Editing an antibody against the flagellar protein FliL

The starting design was an antibody Fv modelled against FliL, a flagellar protein from Vibrionales, with its loops resting across a helical patch and the neighboring strands. All structures and outcomes here were computed, and no affinity was measured.

FliL sequence: MYKRYISTLIFALSLFASNLSLAEDKPAESQLAYFTLEPDLTTNFHTNGKKLGYIKVRIDIMVMNPQDLAIVEHHQPLIRDAVIELLGKQSEDTIKSLSGREDLRKTLVHKINEILLPETGKTVIADLLFTKYLYQ

Starting design: VH: QITLKESGPTLVKPTQTLTLTCTVSGFSLTDYYMHWIRQPPGKALEWLGVIWHGGGASYNAAFMSRLTITKDNSKNQVVLTMNNMDPVDTATYYCARGVSPGGDFLYWGQGTLVTVSS VL: DIQMTQSPSSLSASVGDRVTITCKASQDIDIDLAWYQQKPGKAPKLLIYDASNRETGVPDRFSGSGYGTDFTFTISSLQPEDIATYFCQQGNQRPPTFGQGTKLEIK

Computed backbone of the complex, before any changes:
């Protein structure tokens, strides 16, 4: 869901920022680049009952610099493992709330940057967005 | 406790510039999307724009030419500046924290009514 | 811009009644639809997100459904505290847009 809005926002900002608009002292629109993790990530989580929950997410990784897209692409297995591991540890209440989703986003950005720091020597991820977030 | 509070003038004359400040507590502006939304009396809400944790902003095209959103992370403040106010801009102005740049406005300020008249 | 059209614009119902409000989008918005409650003089409160998911702390009597362009919000058994204006919001395309609202009153 958020994917279509986020993608439109990011692409529109990028395209709009590349327009030559002279002499306006207007704040520049932000320029971000993103990488979509494909295929969608699917995993189980523990519910309050006996059945395992199921969650499917689509994730856009926002990078601090566009040249870092290649780093994200190269390290996809590490990034995907971090997402699956974190989601699998979450309570049903966290998975199923908007405030929990906000917390997951923040935690994943921190965790992925921590994992990538030894590999890259820098902080790579600016943001992580759930563009699909489906559970049952 | 998460709080958002809008402050600024409640009466503005036509052609003047409106400046509103949203002061937040209970969270860091470095981590969240902050929006400005207004509601003219008796009418639908209108989204004005968003500023995200990295400091970039996106605006509703209908207001883009006269609208600026900025923030100061150290002061916990998000600022709306709207130029060339007109009586049709009379509305209650809200700041809100959204789960995404597209909405899901989970936390709202109480709103501040701004009247634009001579 | 995507236009959001709500029906009805106002509604009177009795405590215990089932209340249904609809929202139609001018373009396909998949399930990117939220419902808000706004009481007089107050900021909106998010009730439903992603068309059908209740936000934390929202009573079970509130529900939503829909996909694409046609969405429904239901209160299964109206309570006195449910007097408010209800409106939908799409987040699928910029700018996010809102329905004009449905004013709900108790008979």
């Amino acid at each position: 869901m958020y994917k279509r809005y986020i993608s439109t926002l990011i692409f529109a900002l990028s395209l709009f920022a590349s327009n030559l608009s002279l002499a306006e002292d207007k704040p520049a629109e932000s320029q971000l680049a993103y990488f979509t993790l494909e295929p969608d990530l699917t995993t189980n989580f523990h519910t309050n009952g006996k059945k395992l929950g199921y969650i499917k997410v689509r994730i856009d990784i926002m990078v601090m610099n566009p040249q870092d897209l290649a780093i994200v692409e190269h390290h996809q297995p590490l990034i995907r493992d971090a997402v699956i591991e974190l989601l699998g540890k979450q309570s049903e209440d966290t998975i199923k709330s908007l405030s929990g989703r906000e917390d997951l986003r923040k935690t994943l950005v921190h965790k992925i940057n921590e994992i990538l720091l030894p590999e890259t020597g820098k902080t790579v991820i600016a943001d992580l967005l759930f563009t699909k977030y489906l559970y049952q | 406790q998460i709080t958002l509070k809008e402050s600024g003038p409640t009466l503005v004359k036509p052609t003047q510039t409106l400046t509103l400040t949203c002061t937040v507590s209970g969270f860091s502006l470095t981590d969240y999307y902050m929006h400005w939304i207004r509601q003219p009396p008796g009418k639908a809400l209108e989204w004005l724009g968003v500023i995200w944790h990295g400091g970039g902003a996106s605006y509703n095209a209908a207001f883009m030419s006269r609208l600026t959103i900025t923030k100061d992370n150290s002061k916990n403040q998000v600022v709306l500046t709207m130029n060339n106010m007109d009586p049709v801009d009379t509305a209650t102005y809200y700041c809100a924290r959204g789960v995404s740049p597209g909405g899901d406005f989970l936390y709202w300020g109480q709103g501040t009514l701004v009247t634009v008249s001579s | 811009d995507i236009q959001m059209t709500q029906s009805p614009s106002s509604l009177s119902a009795s405590v215990g009644d089932r209340v249904t409000i609809t929202c139609k989008a001018s373009q396909d918005i998949d399930i990117d639809l939220a419902w808000y409650q706004q009481k007089p003089g107050k900021a909106p409160k998010l009730l439903i997100y992603d068309a059908s998911n209740r936000e934390t702390g929202v009573p079970d009597r509130f529900s939503g459904s829909g996909y694409g362009t046609d969405f429904t919000f239901t209160i299964s058994s109206l309570q006195p505290e449910d007097i408010a204006t209800y409106f939908c919001q799409q987040g699928n395309q910029r700018p996010p847009t809102f329905g004009q609202g449905t004013k709900l009153e108790i008979k």

Numbering runs sequentially along each chain. Binder residues carry a VH or VL label, and unlabelled residues belong to FliL.

On the helical patch, VH Val99 lay against Leu98 and Glu102, while salt bridges joined VH Arg97 to Glu102 and VL Asp50 to Arg101. On the strands, VH Tyr33 and VH His53 hydrogen-bonded to Asp127. Each variant was made from, and compared with, the best design so far, called the working design.

The first variant combined VH A57T and VL N92V. VH Ala57 had grazed Glu29 and Ser30, and VL Asn92 had grazed Arg4 and Tyr5. The variant ranked alongside the working design in predicted binding and was set aside. The pose shifted, VH Thr57 kept the faint contacts and VL Val92 made no steady ones, suggesting that neither site contributed much.

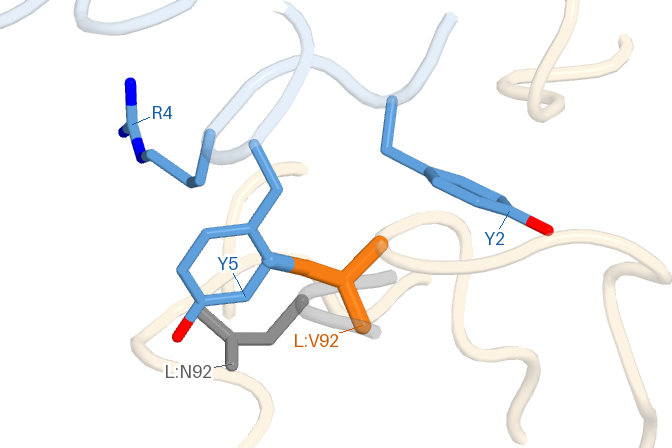
VL N92V near Tyr2, Arg4 and Tyr5, with the old side chain gray, the new one orange and FliL residues blue. Here and below, any dashes link polar atoms that lie close in one sampled model; some don't hold up in repeat predictions, and the text doesn't count them.

Next came VH G54N, at a CDR-H2 glycine with no steady contact, and VL I31N, at a CDR-L1 isoleucine resting on Met1. Predicted binding went up, and both edits were kept. In a shifted pose, VH Asn54 brushed Ala126 and VL Asn31 lay against Leu134. Contact with these strand residues may have helped, though neither edit can be credited alone.

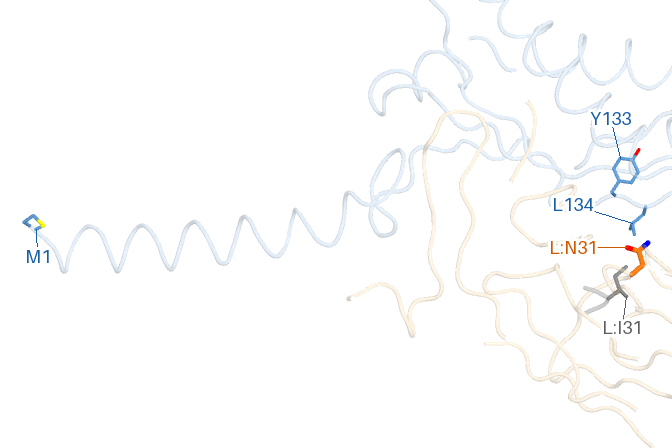
VL I31N with FliL Met1, Tyr133 and Leu134.

In CDR-H3, VH R97Q and VH L106N replaced the arginine paired with Glu102 and a leucine touching Leu98. The computed effect was strongly unfavorable, and no reliable pose emerged. Glutamine lacks the charge for a salt bridge and asparagine is a poor partner for leucine, so either loss could have mattered.

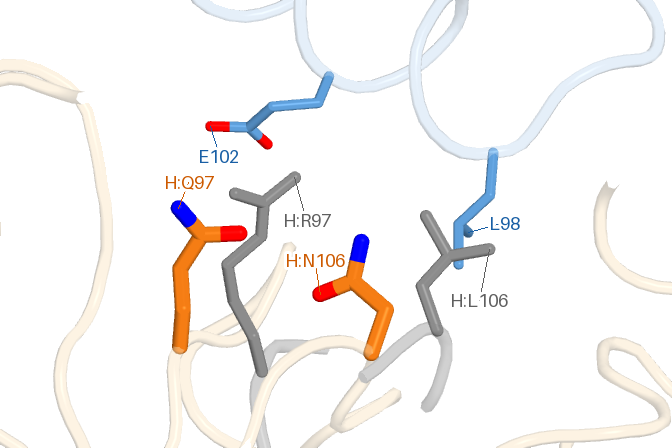
VH R97Q and VH L106N with FliL Leu98 and Glu102.

VH V99L enlarged the valine lying against Leu98 and Glu102, while VL E55A trimmed a CDR-L2 glutamate that now only skimmed Leu98. The pair was predicted to lower affinity sharply. The binder could not be placed with confidence, so crowding by the longer leucine is only a possible explanation.

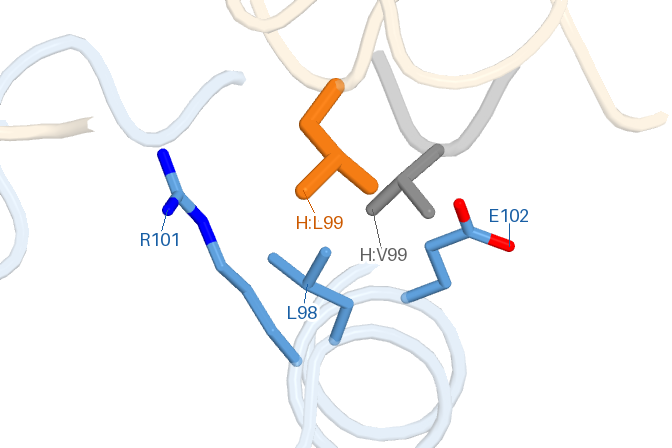
VH V99L with FliL Leu98, Arg101 and Glu102.

VH V99K changed the same valine, together with VL D30E at a CDR-L1 aspartate lightly touching Lys132. With these edits, binding was expected to fall a long way. There was no dependable pose, but a long, charged lysine may have suited the surface around Leu98 poorly, even with Glu102 nearby.

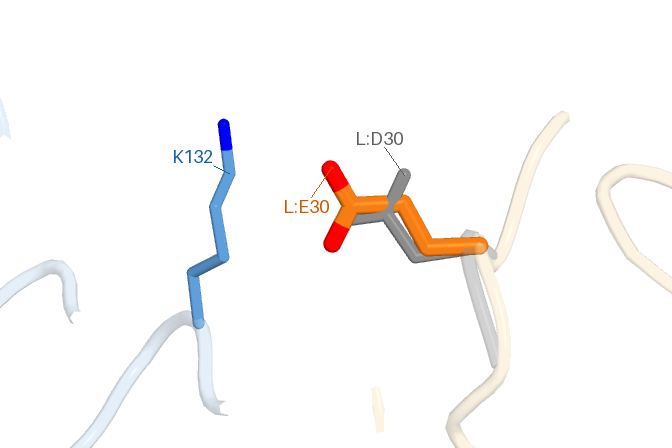
VL D30E near FliL Lys132, with the variant laid onto the working design's pose.

VH Y59L altered a CDR-H2 tyrosine with no steady contact, and VL D30L returned to the aspartate near Lys132. Predicted binding ranked level with the working design, which stayed unchanged. VH Leu59 remained free of FliL, while VL Leu30 settled against Lys132 and Leu134, and a shifted pose brought VH Tyr33 and VH Trp52 onto Leu129. The extra packing gave no evident advantage.

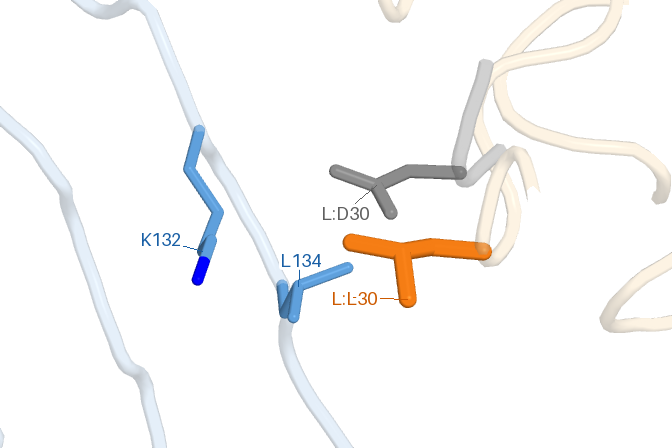
VL D30L with FliL Lys132 and Leu134.

VH G102L and VL G91I put side chains on glycines in CDR-H3 and CDR-L3, neither in steady contact with FliL. Modelled binding rose, and both edits joined the working design. The pose moved, but neither new residue held a contact, so direct interactions do not explain the gain. Replacing flexible glycines may have steadied the loops.

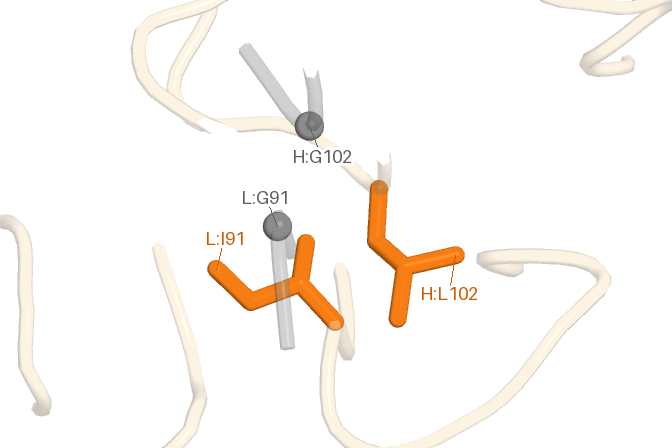
VH G102L and VL G91I, with no FliL residue close enough to draw.

VH H53L was then paired with VH V99L. The CDR-H2 histidine had hydrogen-bonded to Asp127 and the Ala126 backbone, and the valine had touched Leu98 and Glu102. The prediction was strongly unfavorable. VH Leu53 still met Asp127 but could form neither bond, and VH Leu99 traded Leu98 for Arg101. VH Leu106 also lost Leu98. Both variants carrying VH V99L had now fared badly, which hints at a tight fit, although that edit was never tested alone.

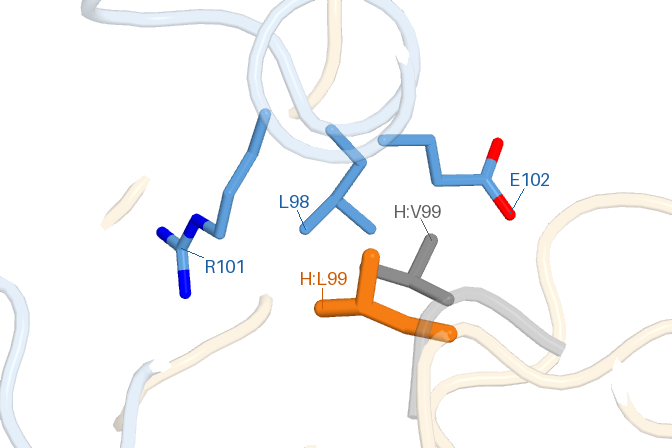
VH V99L among FliL Leu98, Arg101 and Glu102.

VH Y32V replaced a CDR-H1 tyrosine that lay against Glu102 and Lys106 and hydrogen-bonded to the lysine. Alongside it, VH D104T replaced a CDR-H3 aspartate resting on Leu98. The variant was predicted to lower affinity. VH Val32 only grazed Arg105 and Lys106, and VH Thr104 scarcely reached Leu98. The altered pose also put VH Arg97 near Lys106, so charge repulsion may have compounded the looser packing.

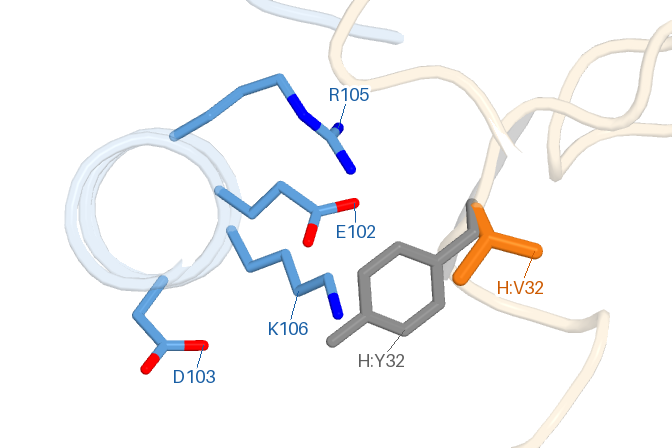
VH Y32V with FliL Glu102, Asp103, Arg105 and Lys106.

VH Y32H changed that tyrosine again, while VH H53Y changed the histidine bonded to Ala126 and Asp127. Binding was expected to go down. VH Tyr53 preserved both hydrogen bonds, whereas VH His32 bonded to Glu102 and gave up Lys106. That lost link is a plausible cause, though the bulkier VH Tyr53 cannot be ruled out.

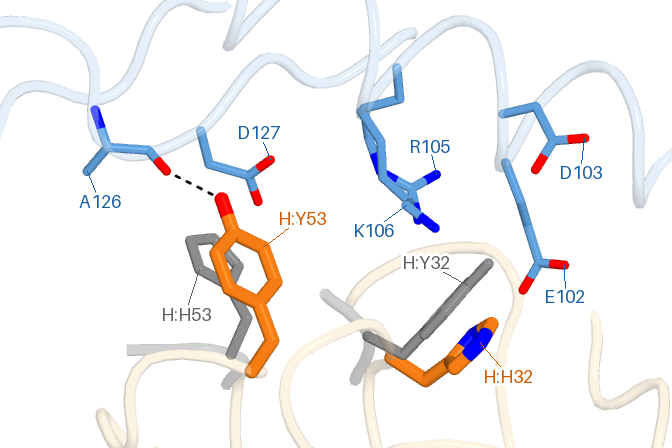
VH Y32H and VH H53Y with FliL Glu102, Lys106, Ala126 and Asp127.

VH Y33W altered a CDR-H1 tyrosine that leaned on Arg105 and bonded to Asp127, and VH G98H altered a CDR-H3 glycine just reaching Glu102. Predicted binding ranked far below the working design, with no trustworthy pose. Tryptophan lacks tyrosine's hydroxyl, and both edits added bulk where there may have been little room.

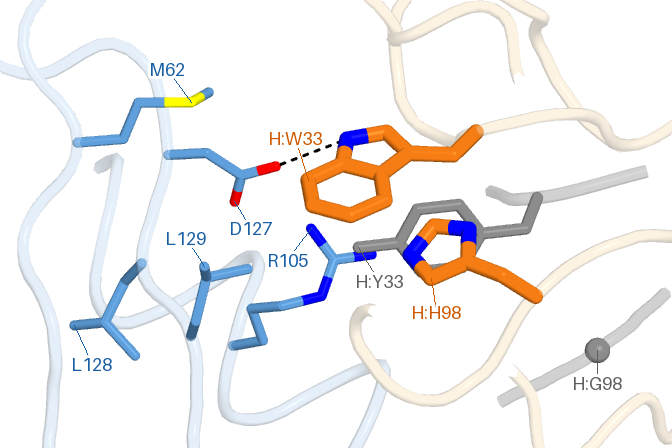
VH Y33W and VH G98H with FliL Met62, Arg105, Asp127, Leu128 and Leu129.

Within CDR-H3, VH S100T changed a serine with no steady contact, and VH D104I changed the aspartate on Leu98. Computed binding went up, and both edits were carried forward. VH Thr100 still held no contact, while VH Ile104 packed against Leu98. A sizeable hydrophobic side chain probably suited that leucine better than a carboxylate, though the threonine may also have helped.

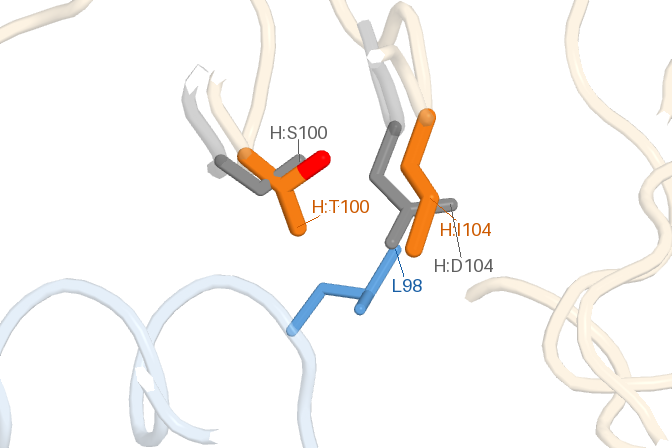
VH S100T and VH D104I with FliL Leu98.

VH S58E and VH G98D introduced acids at a CDR-H2 serine grazing Glu29 and at the glycine beside Glu102. The predicted effect was strongly unfavorable. VH Glu58 hydrogen-bonded to Tyr34, but the pose shifted, VH Asp31 lost Arg105 and Lys106, and VH Trp52 lost Asp127. VH Asp98 stayed near Glu102, where its size or charge may have disturbed the fit.

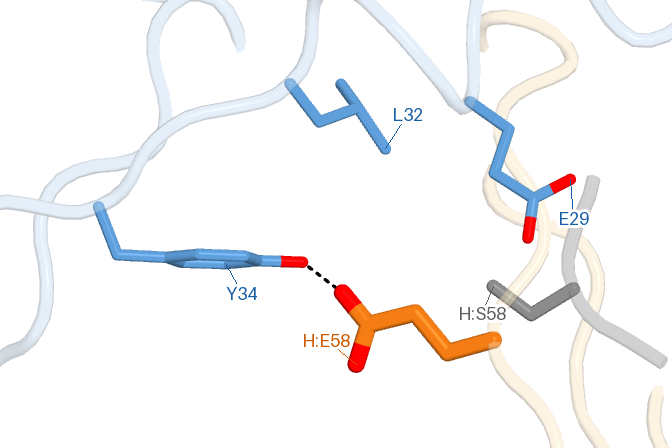
VH S58E with FliL Glu29, Leu32 and Tyr34.

VH Y32E revisited the tyrosine on Glu102 and Lys106, joined by VH P101Q at a CDR-H3 proline touching Leu129. The variant was predicted to preserve affinity and was not adopted. VH Gln101 kept Leu129, and VH Glu32 formed a salt bridge with Lys106. That bridge may have offset both the like charge of nearby Glu102 and a shift that broke the bond from VH His53 to Asp127.

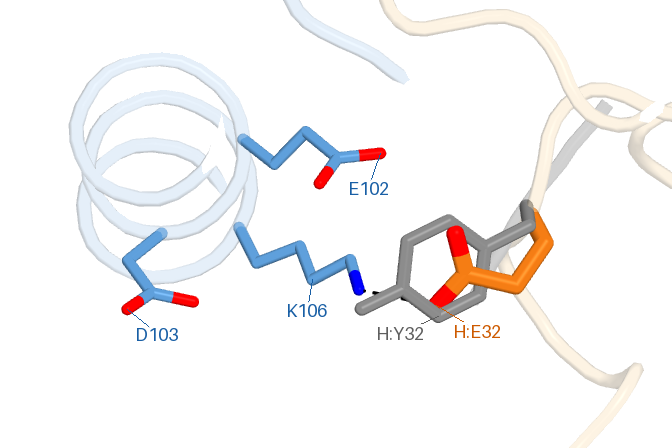
VH Y32E with FliL Glu102, Asp103 and Lys106.

VH G98K put lysine at the glycine beside Glu102, and VL Y49F changed a framework tyrosine that touched Leu98 and hydrogen-bonded to the Lys96 backbone. Binding was expected to drop steeply, and the pose was uncertain. Phenylalanine lacks the hydroxyl for that bond, and lysine, like the other replacements for VH Gly98, may simply have been too large.

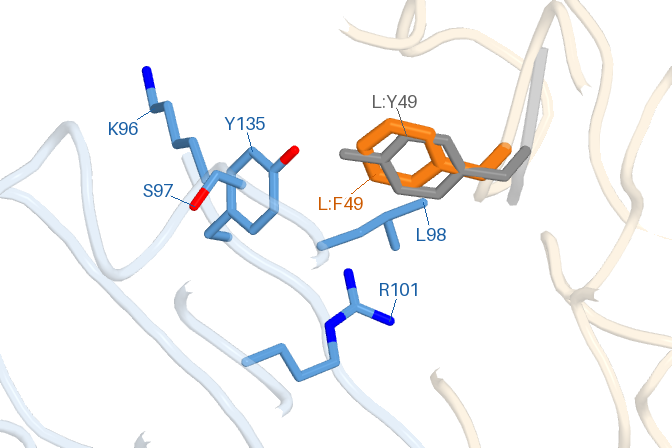
VL Y49F with FliL Lys96, Ser97, Leu98, Arg101 and Tyr135.

The best design overall carried G54N, S100T, G102L and D104I in VH, with I31N and G91I in VL. It ranked far above the start in predicted binding, and its interface was modelled with moderate confidence. In that model, VH Leu102 also reached Tyr5.

Final design: VH: QITLKESGPTLVKPTQTLTLTCTVSGFSLTDYYMHWIRQPPGKALEWLGVIWHNGGASYNAAFMSRLTITKDNSKNQVVLTMNNMDPVDTATYYCARGVTPLGIFLYWGQGTLVTVSS VL: DIQMTQSPSSLSASVGDRVTITCKASQDIDNDLAWYQQKPGKAPKLLIYDASNRETGVPDRFSGSGYGTDFTFTISSLQPEDIATYFCQQINQRPPTFGQGTKLEIK

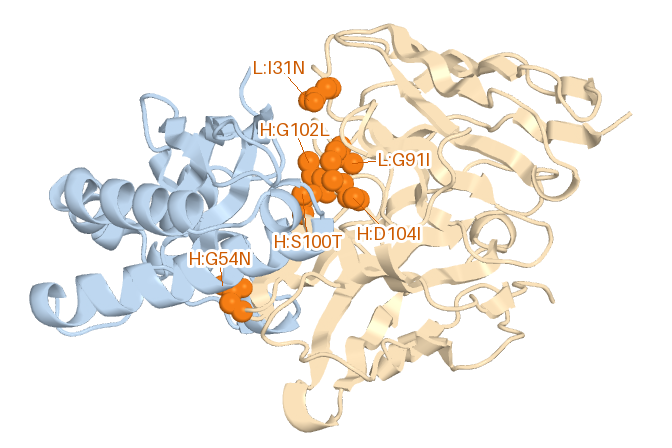
The final complex, with FliL pale blue, the binder pale orange and side chains that differ from the start as orange spheres.

The predictions favor a binder that surrounds FliL Leu98 with hydrophobic surface, here from a compact VH Val99, VH Ile104 and the ring of VL Tyr49. Nearby, they favor complementary charges, with VH Arg97 facing Glu102 and VL Asp50 facing Arg101. VH position 32 appears to need a polar link to Lys106, which tyrosine or glutamate supplied, and VH positions 33 and 53 appear to suit aromatic hydrogen-bond donors directed at Asp127.

Because the edits came in pairs, the cautions are also inferences. The predictions argue against adding a side chain at VH Gly98, lengthening VH Val99, neutralizing VH Arg97, or removing the polar groups that meet Asp127 and the Lys96 backbone. They favor keeping that core and adjusting the loop positions around it.